Engineer: The target is a flavin reductase family protein from Propionibacteriales: MSAHPAYGTRQPGISLVPAIPEPAVSPELYRSVFRLHAGGVAAITAAAGSAPVGFTATSVVSVSLNPPMVSFSLSNSASSFSVVDRASYAAINLLAADQSELAVRFATSGIDRFAHPTRWSTLADGTPVLDDAASLLHGRIAHRFAVGDHQIVVLRLLTAEVRRPYRPLVYHDGGYGALAGSGDLR

The starting design is a 64-residue minibinder: SDEDYEGKTAQELLAILTEYFRENGVDVDENDIKQMQTVAAAVVLVLEDPGFDLKAYVDAAKKS

How does it sit on the target?

Analyst: It has no reliably predicted placement, so no contacts can be assigned yet. All structures and outcomes here are computed, with the interface assessed in a model rather than measured.

Engineer: What about the binder edits Leu14Phe + Val43Ile + Leu47Asn, one in the first helix and two in the second?

Analyst: Predicted affinity is lower than at the start. The placement remains uncertain, so contacts cannot explain the loss.

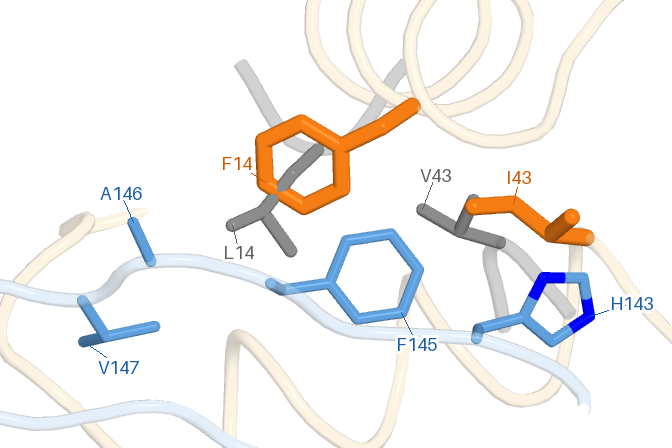
Binder edits Leu14Phe and Val43Ile near target His143, Phe145, Ala146 and Val147, with old side chains gray, new ones orange and target residues blue. These views use one predicted model apiece and draw its polar contacts as dashes; the text goes by what most predictions agree on, which may be fewer bonds.

Engineer: And Leu14Phe + Arg22Asn + Gly25Ala, in the first helix and the following loop, also without assigned contacts?

Analyst: This candidate is predicted to impair binding, and no clear pose emerges. Both candidates share Leu14Phe, but neither isolates it.

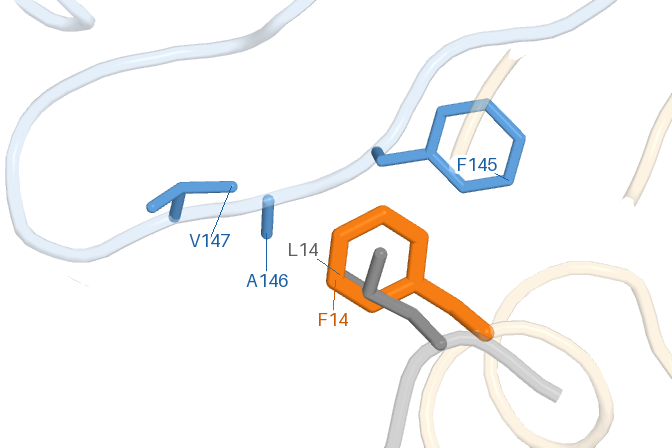
Binder edit Leu14Phe near target Phe145, Ala146 and Val147.

Engineer: What does Asp32Asn do, in the loop before the second helix, where the aspartate has no known partner?

Analyst: It is predicted to boost binding greatly and becomes the best design so far. The binder now has a defined pose, yet Asn32 makes no lasting target contact. Removing a negative charge might help the loop settle or ease repulsion, but the contacts do not reveal the cause.

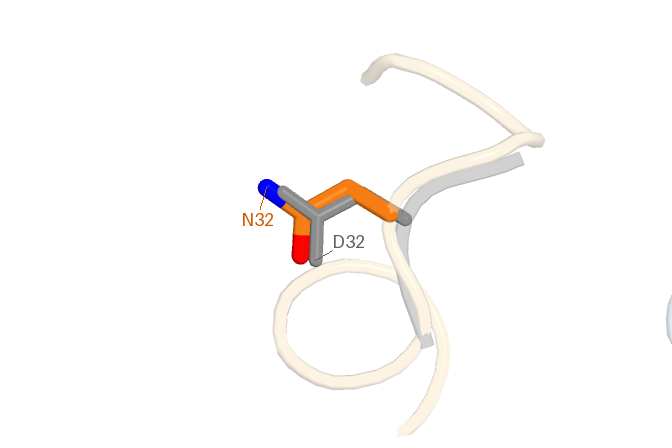
Binder edit Asp32Asn, with the old binder overlaid on the new pose and no target residue close enough to draw.

Engineer: Binder Gln11, in the first helix, rests against target Ala146 and hydrogen-bonds to its backbone. What happens with Gln11Ser?

Analyst: Predicted affinity is far lower, and the pose becomes uncertain. Serine can hydrogen-bond, but is probably too short to reach that backbone.

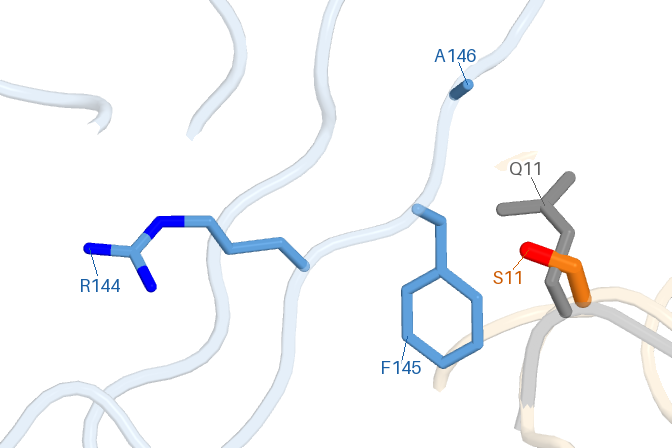
Binder edit Gln11Ser overlaid on the earlier pose, near target Arg144, Phe145 and Ala146.

Engineer: And Gln11Pro, replacing the same contact?

Analyst: That is predicted to be very damaging, again leaving no dependable placement. Proline has no side-chain hydrogen-bonding group and can strain a helix. Both replacements suggest that glutamine's reach and amide matter.

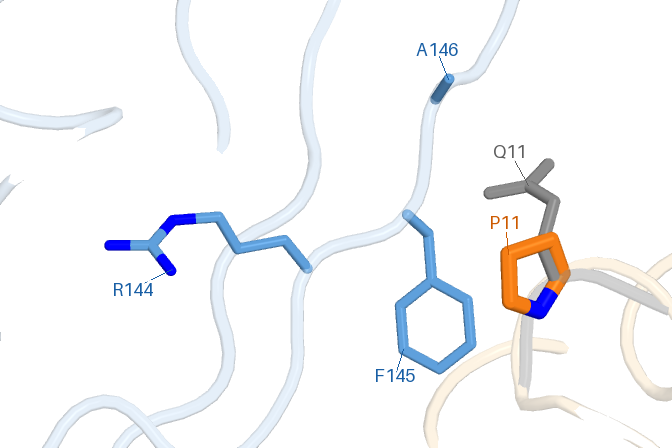
Binder edit Gln11Pro overlaid on the earlier pose, near target Arg144, Phe145 and Ala146.

Engineer: How about Leu45Gln + Asp49Leu? Binder Leu45, in the second helix, grazes target Val63, Ser64 and Met69, while Asp49, in the next loop, brushes target Asn66.

Analyst: By the model, this candidate is much less likely to bind, and its pose is unresolved. Such light contacts hardly explain so large a loss, and the two edits cannot be separated.

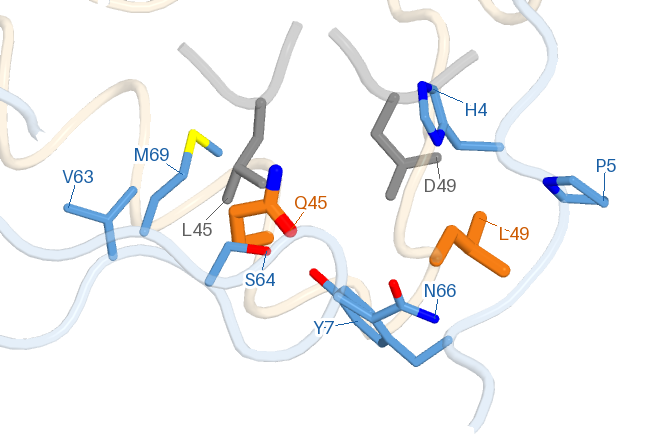
Binder edits Leu45Gln and Asp49Leu overlaid on the earlier pose, with target residues including Val63, Ser64, Asn66 and Met69.

Engineer: Binder Pro50, in that loop, has no consistent target contact. What comes of Pro50Tyr?

Analyst: It is predicted to diminish binding sharply, and the binder loses its defined position. No lost contact accounts for this. Proline may hold the loop in shape, or tyrosine may be too bulky there.

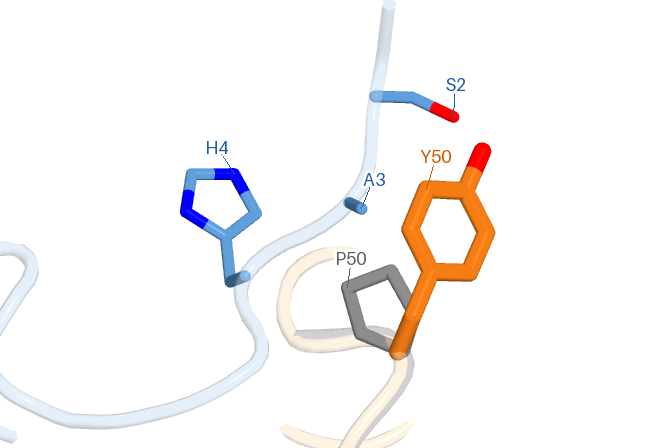
Binder edit Pro50Tyr overlaid on the earlier pose, near target Ser2, Ala3 and His4.

Engineer: Take Ile33Met + Lys34Gln + Val44Asn, all in the second helix. Ile33 lies against target Ser73, Val147, His150 and Ile152, and Lys34 skims target Thr58. Val44 nestles among target Val63, Met69, His143, Phe145 and Val154.

Analyst: Predicted affinity falls a long way, with no trustworthy pose left. Putting polar asparagine into Val44's largely hydrophobic pocket is a plausible cause, though the other edits could contribute.

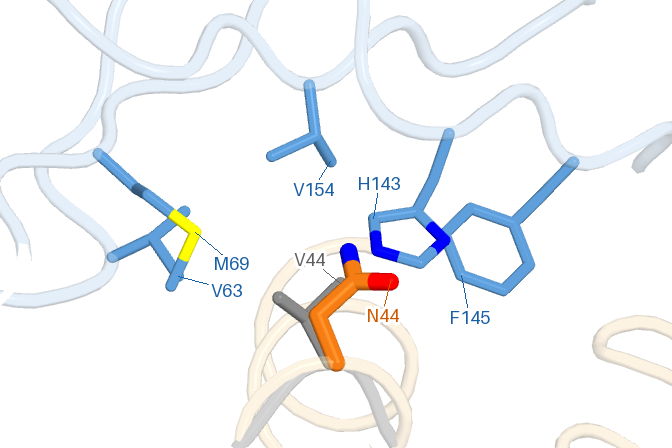
Binder edit Val44Asn overlaid on the earlier pose, among target Val63, Met69, His143, Phe145 and Val154.

Engineer: In the same helix, Gln37 hydrogen-bonds to target Ser71 and the backbone of target Ser59, and leans on target Ile152. What about Gln37His?

Analyst: The edit is predicted to impair binding. His37 contacts target Val61, Ser71, Phe72, Ser73 and Ile152, with hydrogen bonds to both serines, but the Ser59 backbone bond is gone. The extra contacts apparently do not make up for an interaction that the flexible glutamine can reach.

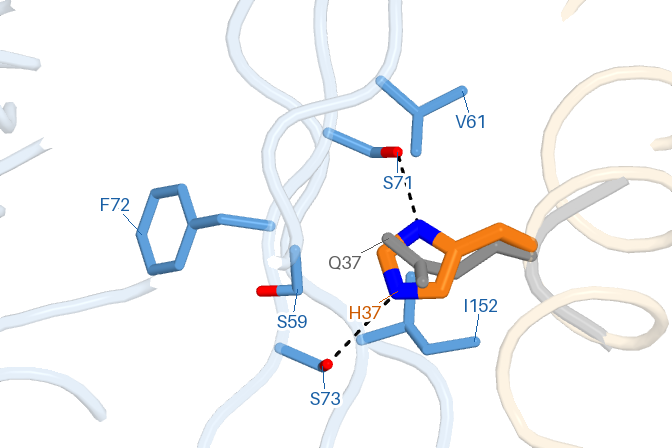
Binder edit Gln37His, with the old binder overlaid on the new pose, near target Ser59, Val61, Ser71, Phe72, Ser73 and Ile152.

Engineer: How does Val28Ile + Ala40Val fare? Val28 is a loop residue without a regular target partner, and Ala40, in the second helix, meets target Phe145 and Ile152.

Analyst: Predicted affinity is higher, making this the best design so far. Val40 keeps both partners, while Ile28 still has none. The pose shifts, and binder Ile33 lets go of target Ser73 and Ile152. Valine may fill the hydrophobic space better than alanine, although neither edit can take the credit alone.

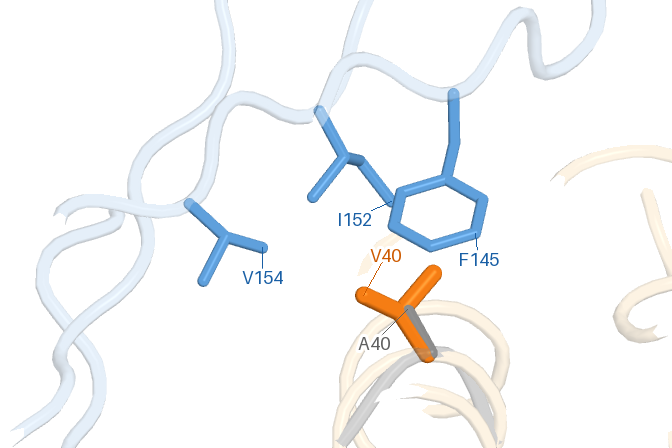
Binder edit Ala40Val, with the old binder overlaid on the new pose, near target Phe145, Ile152 and Val154.

Engineer: Binder Leu45 now rests on target Ser64. What does Leu45Arg do?

Analyst: It is predicted to improve binding and is carried forward. Arg45 also rests on Ser64, and the pose moves again. Arginine's long stem may preserve packing while its charged tip reaches water, something the shorter glutamine might do less well. That is tentative, since glutamine came with another edit and arginine shows no new bond.

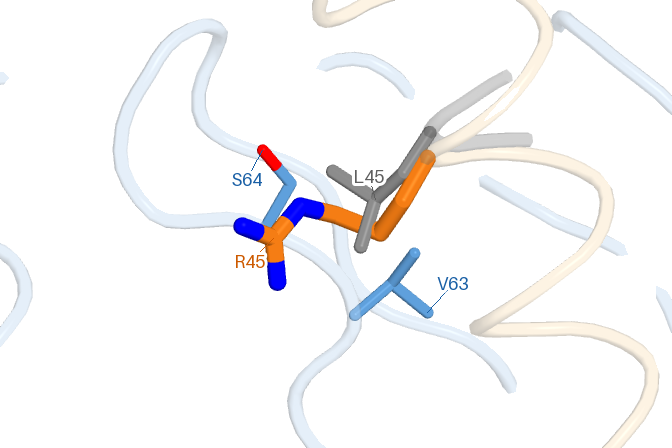
Binder edit Leu45Arg beside target Val63 and Ser64.

Engineer: What about Ala10Pro + Asp49Asn? Ala10, early in the first helix, touches target Phe145, and Asp49 lightly meets target Asn66.

Analyst: The pair is predicted to be tolerated, with about the same binding, so it is not kept. Pro10 retains the Phe145 contact, Asn49 has no stable partner, and binder Arg45 loses target Ser64. Proline probably fits because a helix's first turn needs no backbone hydrogen-bond donor there.

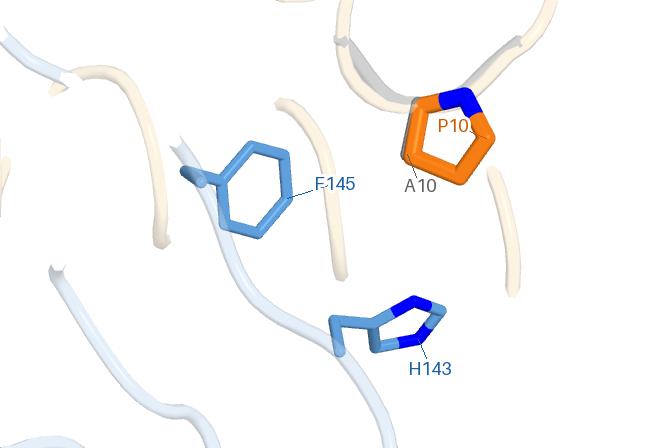
Binder edit Ala10Pro near target His143 and Phe145.

Engineer: And Asp4Glu + Glu19Lys + Ala42Gly, in the opening loop, first helix and second helix respectively? None of the old residues consistently touches the target.

Analyst: Together they are predicted to be highly damaging. The replacements make no lasting target contacts either, leaving the loss unexplained at the interface. Glycine could loosen the second helix, or the charge reversal could disturb the binder.

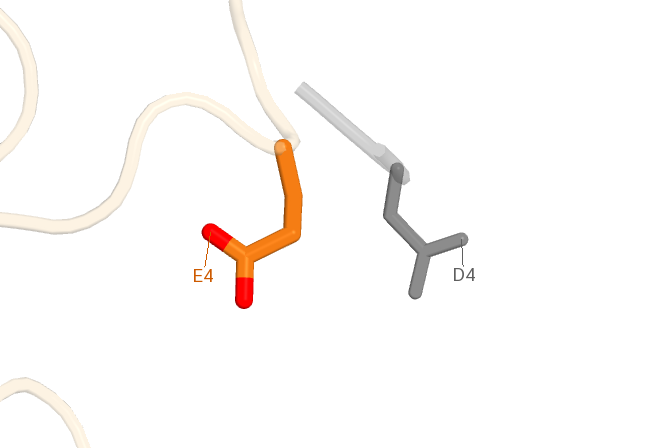
Binder edit Asp4Glu, with the old binder overlaid on the new pose and no target residue close enough to draw.

Engineer: What happens with Ala10Pro + Leu17Phe + Lys63Arg? Ala10 touches target Phe145, while binder Leu17, in the first helix, and Lys63, in the tail, have no regular target contacts.

Analyst: This candidate is more likely to bind, by the model, and becomes the best design so far. Pro10 stays on Phe145, the other two remain off the interface, and binder Arg45 gains contact with target Val63. Phe17 might adjust the binder's internal packing, but no edit is isolated, and Ala10Pro also appears in a neutral pair.

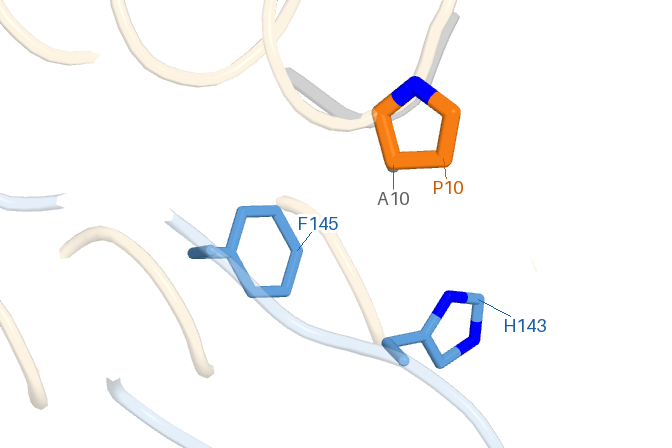
Binder edit Ala10Pro beside target His143 and Phe145.

Engineer: How about Glu30Thr + Lys34Ala? Glu30, in the loop between the helices, grazes target Val147, and Lys34 brushes target Thr58.

Analyst: Predicted affinity is essentially unchanged, and the edits are not kept. The pose shifts, with Thr30 still grazing Val147 and Ala34 making no sustained contact. Both positions seem peripheral.

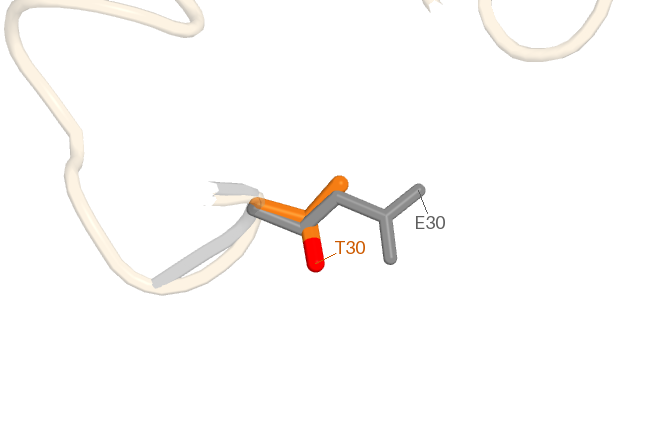
Binder edit Glu30Thr, with the old binder overlaid on the new pose and no target residue close enough to draw.

Engineer: Which design is best overall?

Analyst: The one carrying Ala10Pro + Leu17Phe + Val28Ile + Asp32Asn + Ala40Val + Leu45Arg + Lys63Arg. Its interface is confidently modelled, and its predicted affinity is far higher than at the start: SDEDYEGKTPQELLAIFTEYFRENGVDIDENNIKQMQTVVAAVVRVLEDPGFDLKAYVDAAKRS

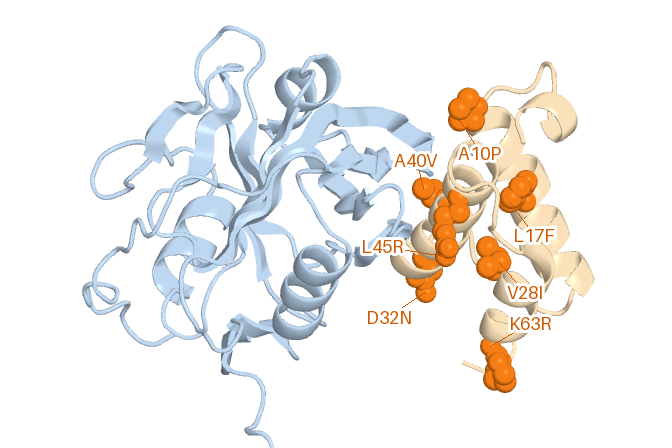
The whole final complex, with the target pale blue, the binder pale orange and side chains that differ from the start as orange spheres.

Engineer: So what does this target want from a binder?

Analyst: The predictions favor nonpolar side chains laid across its strands. Binder Pro10, Leu14, Val40, Val43 and Val44 gather around target Phe145, with Val40 also reaching Ile152 and Val44 filling the pocket by Val63, Met69 and Val154. Binder Ile33 and Met36 cover target Val147, and small Ala41 meets target Val63.

They also favor polar groups with the right reach: binder Gln11 to the target's Ala146 backbone, Gln37 to its Ser59 backbone and Ser71, and Glu48 to its His143. Binder Arg45 suits the edge by target Val63 and Ser64, and Asn32 is preferred over aspartate despite having no steady target contact.

They argue against replacing either glutamine or Pro50. With less certainty, since those edits come in groups, they also argue against a polar residue at binder position 44 or glycine within the second helix.